Designing a minibinder against a Cellvibrionales SIS domain-containing protein

Target sequence: MDRILYKFFEHIVKSSMILGDSFSDSIQVATEIVANALLTGNTIFTAGQGNSSALAQLLTHNLALGTQIDRPGFPSLNLSQMVCGFTNDCNAKVLLTHAKSSDILFLLSRGASNTNLVQFVEAGVQRDLRIILVAYKDDAMLIEHLRPRDLCLDLSRFESRVLSQLHLQIIESLSQLVDHVILGEN

Starting binder: SQEEQAKQLEALVEEFTDTAADIFEEMDKDKDSDISPEEFKEAAEIVLEQWQALLDFLQQLIEQQEAAQQ

A model of the two together, with the target as the first chain:
């Protein structure tokens, strides 16, 4: 029996429980921000750093196609999947071109003030988007741009090896809660 | 790459699924744990569901990319 593997799974599960206990209020606020934007006809733009790029794409997928309920798609676009020309590269110019005031910019950072995410945050502020930033260590260059109406979920207390799981938990929780707020009160 | 991420996740899902019962039994014997075996099992099942959802999505994304290249 590999004790390193057992400790890794234990660490993942315990970190997931800590996230649920410590960030439930912030996740509920994120849910309200996203749901209100969708109800007013706004779009949710998503982006993620490194391995979290796929997690941001999953959030767009869940909003656009649904996960459990067959319902009309909610408007969401992932910035790495929006192409300028033939590439899948995203840049802040794509956001500046397509985003409208009061759209939501949802960002998954893995720390160290990633240059592409800084450009997205700057563009989001310029277009008067509301920003939801899932931040990590050394993200001062992202966080300093946030306004009082923006939301920051700072995961710096966690070790980097669990970060992908925590992003996934936030994404899946948000997807389910947004559907509940918009549809489940029927 | 997304292919590497999917392969790593698939291996983790299989290993976690195979070892989950053993982990639960070891925690049940550990009276010093701050987390009850029942709480751990419940959270672990949620984690596995989330991992499976991500794995399914990654596999769909890879299939779409391969189809677009043909």
């Amino acid at each position: 029996m590999d004790r390193i593997l057992y400790k890794f799974f234990e660490h993942i599960v315990k970190s997931s429980m800590i996230l649920g206990d410590s960030f439930s209020d912030s996740i509920q606020v994120a849910t309200e921000i996203v749901a209100n934007a969708l109800l007013t006809g706004n779009t949710i733009f998503t982006a993620g750093q490194g391995n979290s790029s796929a997690l941001a794409q999953l959030l767009t997928h869940n909003l656009a196609l649904g996960t459990q309920i067959d319902r009309p798609g909610f408007p969401s676009l992932n910035l790495s999947q929006m192409v300028c020309g033939f590439t899948n590269d995203c840049n802040a110019k794509v956001l500046l071109t397509h985003a409208k005031s009061s759209d939501i910019l949802f960002l998954l950072s893995r720390g160290a003030s990633n240059t592409n995410l800084v450009q997205f945050v700057e563009a989001g502020v310029q277009r008067d988007l509301r920003i939801i930033l899932v931040a990590y260590k050394d993200d001062a260059m992202l966080i300093e741009h946030l306004r009082p109406r923006d939301l920051c979920l700072d995961l710096s207390r966690f070790e980097s090896r669990v970060l992908s799981q925590l992003h996934l938990q936030i994404i899946e929780s948000l997807s389910q809660l947004v559907d509940h707020v918009i549809l489940g009160e029927n | 790459s997304q292919e590497e991420q999917a392969k790593q996740l698939e291996a983790l899902v299989e290993e976690f699924t195979d070892t989950a019962a053993d982990i639960f039994e070891e925690m049940d014997k550990d009276k010093d744990s701050d987390i009850s075996p029942e709480e751990f099992k419940e959270a672990a099942e949620i984690v596995l569901e989330q991992w499976q959802a991500l794995l399914d999505f990654l596999q769909q994304l890879i299939e779409q990319q391969e189809a677009a290249q043909q």

All structures and binding outcomes here came from computer prediction, and none was measured.

Round 1. The swaps Q50N and L54Y changed the binder's second helix. Q50 had hydrogen-bonded to target Q165 and touched L168, Q169 and E172, while L54 lay against target L55, L58 and L168. The pair was predicted to strengthen binding and became the reference. N50 retained only target L168 and E172, whereas Y54 kept the leucine contacts and added target A54. The larger ring may have covered this hydrophobic patch better, though neither swap was tested alone.

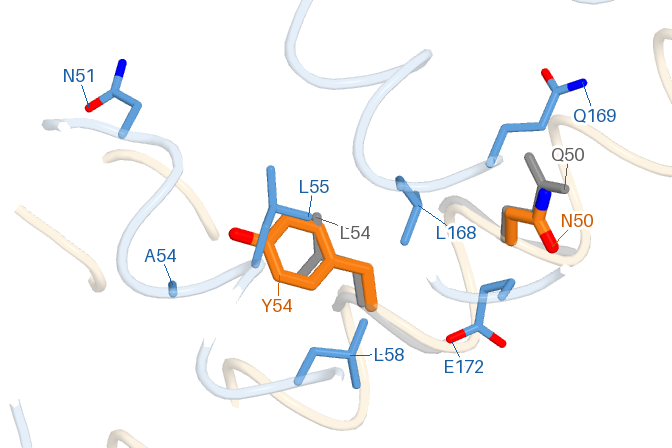
L54Y and Q50N near target A54, L55, L58 and L168, with old side chains gray, new ones orange and target residues blue. These views use one predicted model apiece and draw its polar contacts as dashes; the text counts only contacts that most of the models share.

Round 2. A43F and F57Y enlarged second-helix residues: A43 had touched target M17, and F57 target Q57, L58 and H61. The variant underperformed badly in silico, with no reliable bound structure. Phenylalanine may have been too bulky beside the methionine, or the tyrosine hydroxyl poorly accommodated.

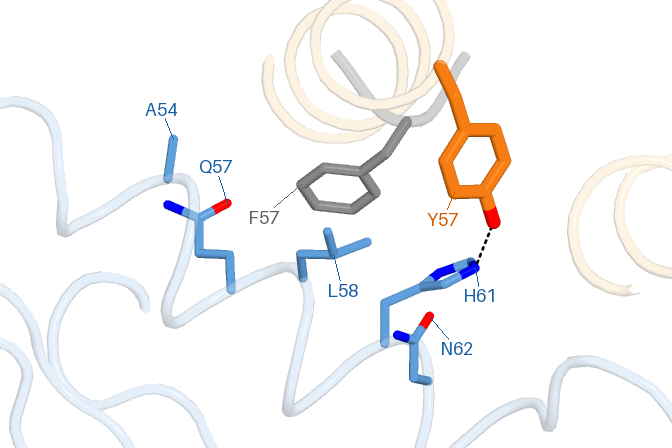
F57Y with target Q57, L58 and H61.

Round 3. T19N in the first helix, D34E in the loop and V47I in the second helix came together. T19 had grazed target L5 and F9, D34 had no lasting contact, and V47 touched target Q165. The predicted effect was positive, making this the reference. N19 settled against target L5, E34 formed a salt bridge with target K14, and I47 met target I12, V13 and S16. The added length at 34 and 47 plausibly brought charge and hydrophobic surface within reach of suitable partners.

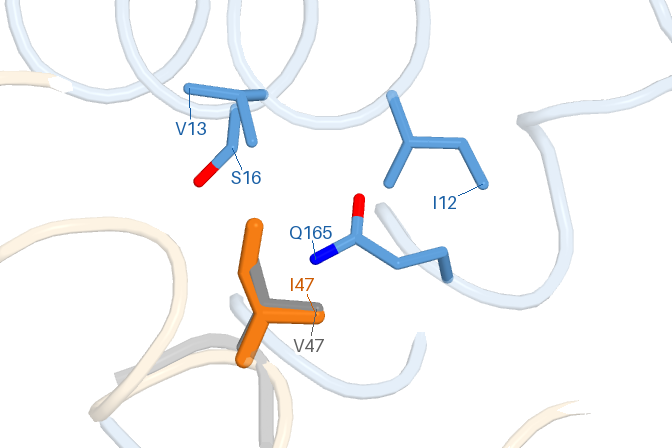
V47I with target I12, V13, S16 and Q165.

Round 4. D22Y and D30W replaced acids with aromatics. First-helix D22 had touched the similarly charged target D2. Loop residue D30 had hydrogen-bonded to target Y6 and paired with K7, close to the acidic E10. These swaps were predicted to impair binding. Y22 hydrogen-bonded to the backbone of target M1, and W30 rested on target R3 and Y6. Losing the polar bonds of D30 may have outweighed any relief from charge repulsion.

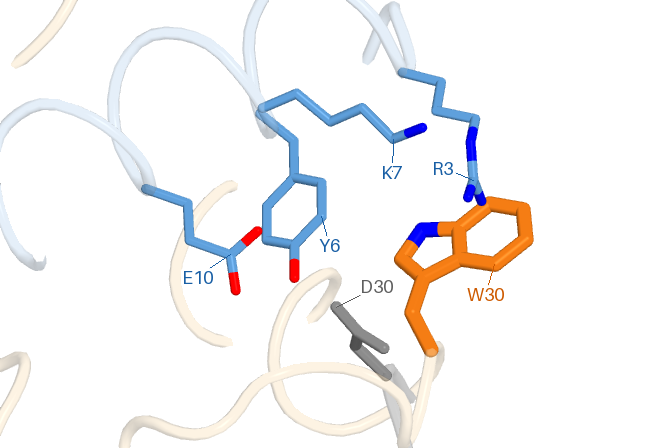
D30W with target R3, Y6, K7 and E10.

Round 5. F16D in the first helix accompanied A43V and Y54F in the second. F16 had touched target F9, A43 target M17, and Y54 target A54, L55, L58 and L168. The predicted effect was strongly negative, and the binder could not be placed with confidence. A charge against target F9 was a likely cause, although the other swaps may have contributed.

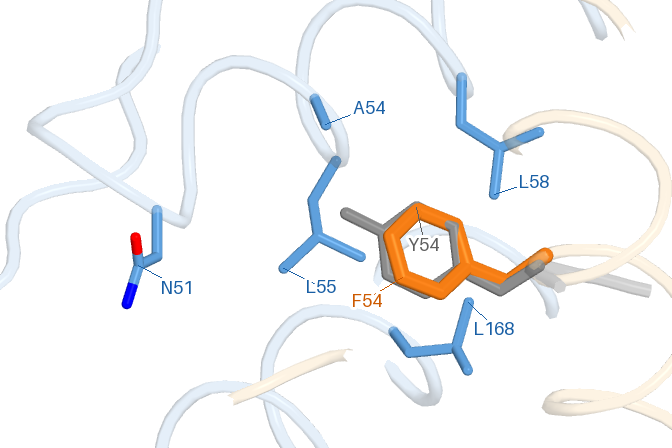
Y54F with target A54, L55, L58 and L168.

Round 6. L12Y and N19D altered the first helix, and I35V the loop. L12 had contacted target F8 and F9, N19 target L5, and I35 target K14 and M17. Binding was predicted to weaken sharply. Y12 kept only target F8 and D19 scarcely reached target L5, while V35 added target E10 and V13. The new polar groups perhaps suited the hydrophobic surface poorly.

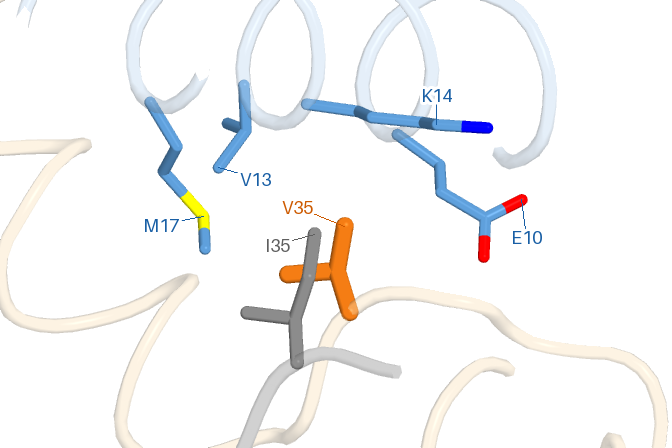
I35V with target E10, V13, K14 and M17.

Round 7. The loop swap E34W joined I47L and W51H in the second helix. E34 had paired with target K14, I47 touched target I12, V13 and S16, and W51 met target F9, I12 and Q165. This combination greatly underperformed in silico and gave no trustworthy complex. It removed the acid needed for the salt bridge and shrank a large hydrophobic ring, either of which could have mattered.

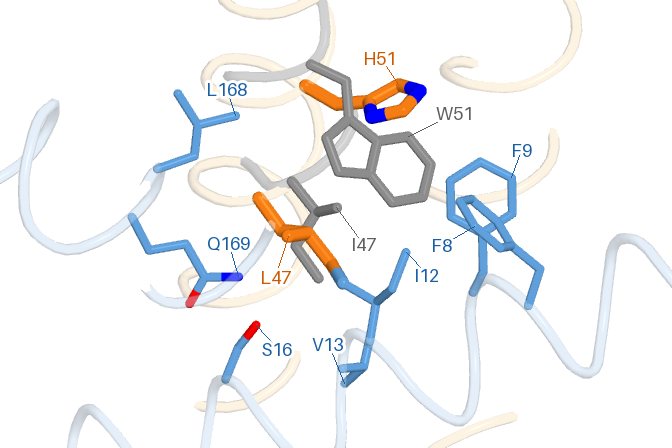
I47L and W51H with target F9, I12, V13 and S16.

Round 8. E26R reversed a first-helix charge beside target D2 and Y6, and F57N replaced the second-helix ring lying on target Q57, L58 and H61. The pair was predicted to impair binding severely, leaving the binder's placement uncertain. A small, polar asparagine probably could not cover the surface that phenylalanine had.

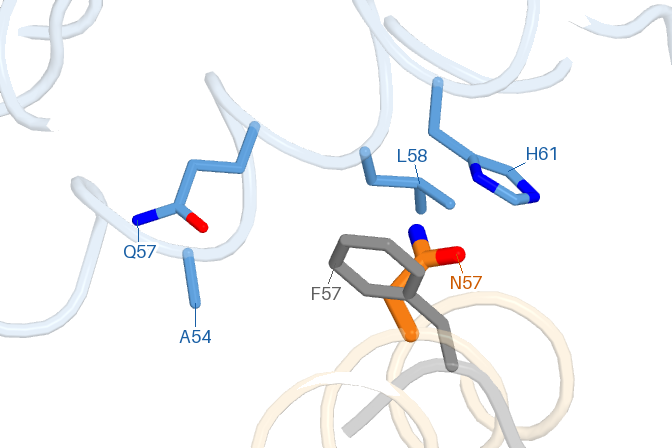
F57N with target Q57, L58 and H61, the variant overlaid on the earlier design's pose.

Round 9. M27D changed a first-helix residue touching target Y6, and I35W a loop residue touching target K14 and M17. The predicted effect was negative. D27 sat near the like charge of target E10, while W35 added target I18 and a hydrogen bond to target D21. The binder shifted, pulling its L12 off target F8 and F9. Repulsion or the extra bulk may have driven the movement.

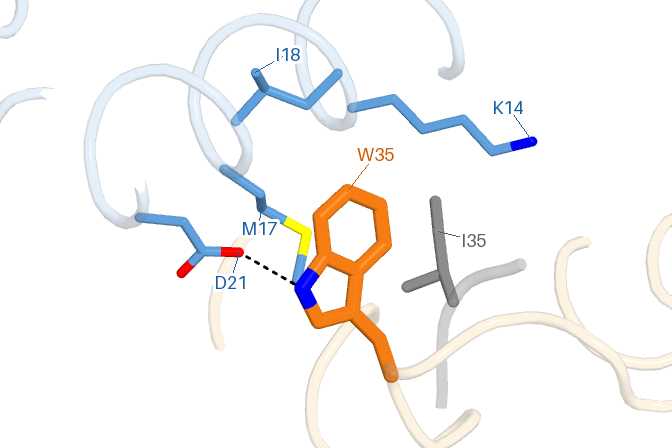
I35W with target K14, M17, I18 and D21, the old binder overlaid on the new pose.

Round 10. S33Q and E39R replaced a loop serine hydrogen-bonded to target E10 and a second-helix glutamate touching target M17. Predicted binding was essentially unchanged, so the reference stayed. Q33 had no stable contact, whereas R39 kept target M17 and gained a salt bridge to target D21. The gain and loss may have cancelled.

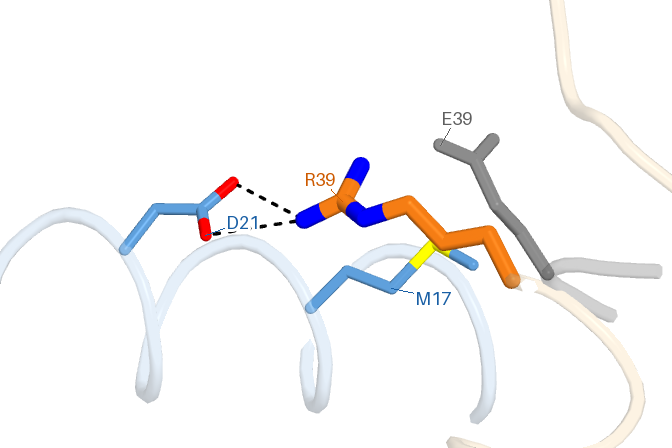
E39R with target M17 and D21.

Round 11. N19Q, I35V and F40Y spanned the first helix, loop and second helix. N19 had touched target L5, I35 target K14 and M17, and F40 target F9, E10 and V13. The variant underperformed in silico. Q19 moved to target M1, V35 added target V13, and Y40 retained only that valine. The added hydroxyl may have drawn the ring away from target F9.

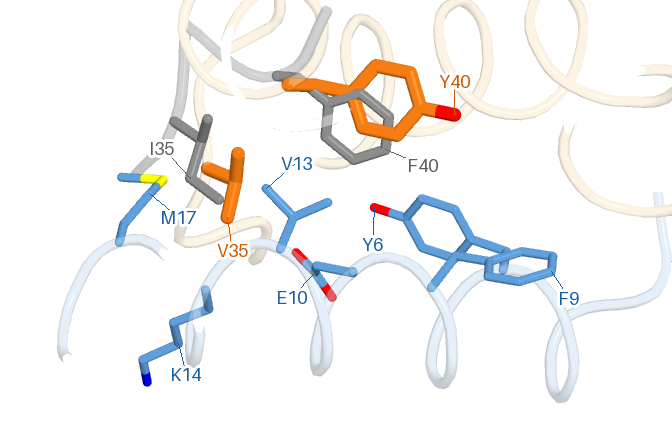
I35V and F40Y with target F9, E10, V13, K14 and M17.

Round 12. E15I changed a first-helix residue touching target L5, and W51T the second-helix tryptophan against target F9, I12 and Q165. Together they were predicted to weaken binding. I15 still touched target L5, but T51 offered only a hydrogen bond to target Q165, probably too little to replace the ring's hydrophobic packing.

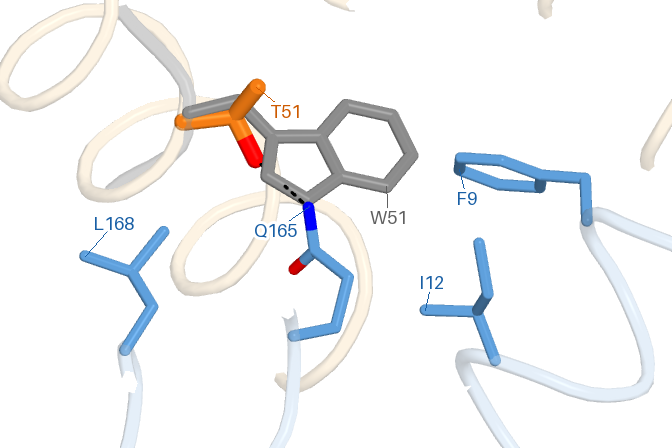
W51T with target F9, I12 and Q165.

Round 13. E39D and Y54D put aspartates in the second helix, where E39 had touched target M17 and Y54 had covered target A54, L55, L58 and L168. The predicted effect was heavily negative, and no dependable binding arrangement emerged. Burying a carboxylate among leucines was the likelier problem, since water around the charge is costly to remove.

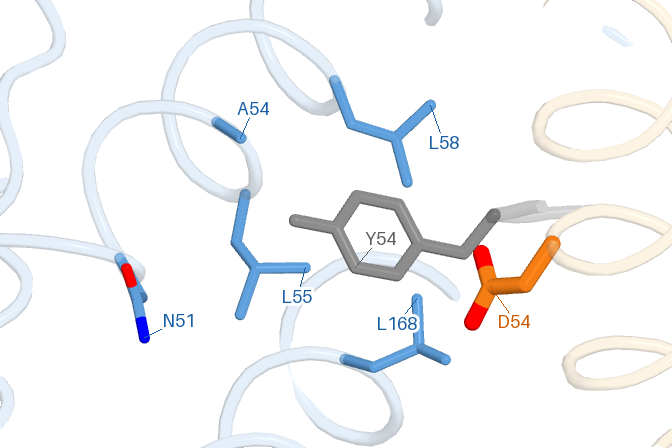
Y54D with target A54, L55, L58 and L168.

Round 14. F57W and L58I changed neighbors in the second helix. F57 had lain on target Q57, L58 and H61, and the binder's L58 had only brushed target A54. The design underperformed by a wide margin in silico. W57 kept the old contacts and added target A54, while I58 made none consistently. First-helix contacts with target N51, L5 and Y6 disappeared, but the local changes did not explain so large a drop.

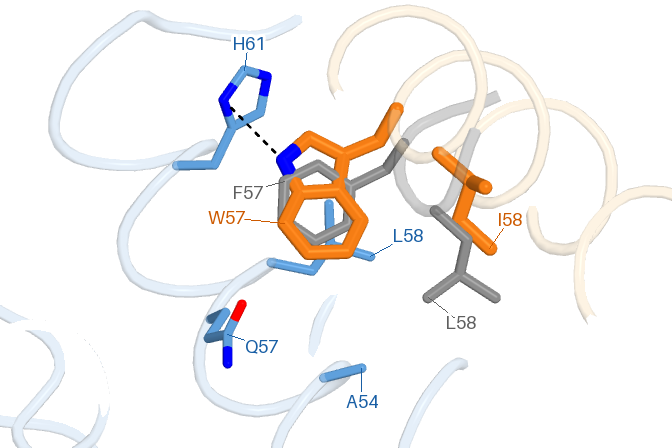
F57W and L58I with target A54, Q57, L58 and H61.

Round 15. Q5N and N19L both fell in the first helix. Q5 had hydrogen-bonded to the backbone of target N51, and N19 had touched target L5. These swaps were predicted to weaken binding greatly. L19 kept its contact, but N5 lost hold of the target, presumably because asparagine was too short to reach.

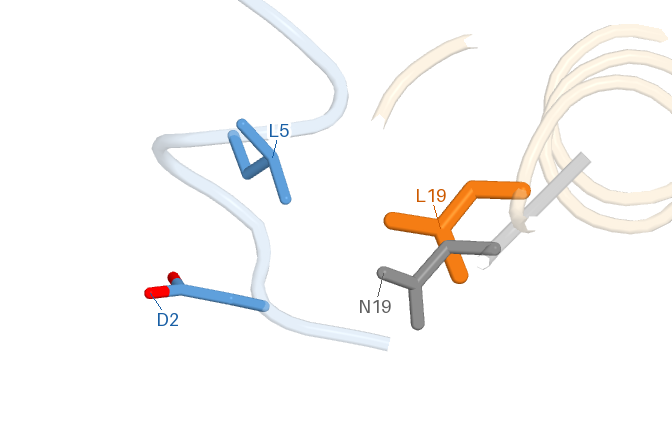
N19L with target D2 and L5.

Round 16. E15L and E26R replaced first-helix glutamates, E15 against target L5 and E26 against target D2 and Y6. The variant outperformed the reference in silico and replaced it. L15 touched both target L5 and F9, while R26 kept target Y6 and hydrogen-bonded to the backbone of M1. Leucine likely suited the nonpolar patch, and arginine removed an acid from beside target D2. The presence of E26R here also pointed to F57N as the probable liability in round 8.

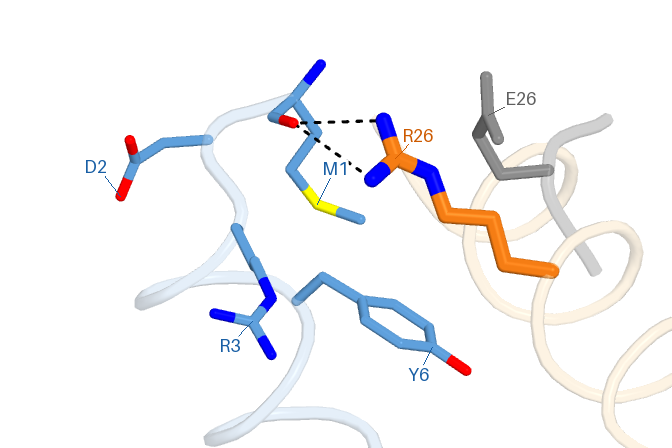
E26R with target M1, D2 and Y6.

The best design overall came from round 16 and carried E15L, T19N, E26R, D34E, V47I, Q50N and L54Y. It was predicted to bind far better than the starting binder, with a confidently modelled interface.

Final binder: SQEEQAKQLEALVELFTDNAADIFERMDKDKDSEISPEEFKEAAEIILENWQAYLDFLQQLIEQQEAAQQ

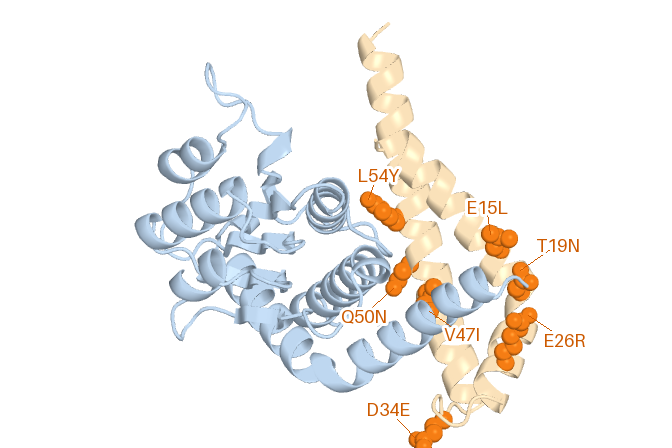
The final complex, with the target pale blue, the binder pale orange and side chains that differ from the start as orange spheres.

The predictions favored hydrophobic coverage of target L5, F8, F9, I12 and V13, supplied by binder L12, L15, F16, I23, F40, I47 and W51. Binder I35 and the small A43 fitted against target M17. On the patch around target L55, L58, H61 and L168, the favored arrangement was tyrosine at binder position 54 and phenylalanine at 57. At the edges, the favored designs had a glutamine at 5 long enough to reach target N51, and an arginine at 26 bonded to the backbone of target M1.

Designs fared worse in prediction when they placed acids against hydrophobic patches (binder 16 and 54) or near target E10 (binder 27), shrank W51, enlarged A43, or replaced Q5, I35 or F57. Because swaps always came in combination, these preferences for individual positions remained inferences.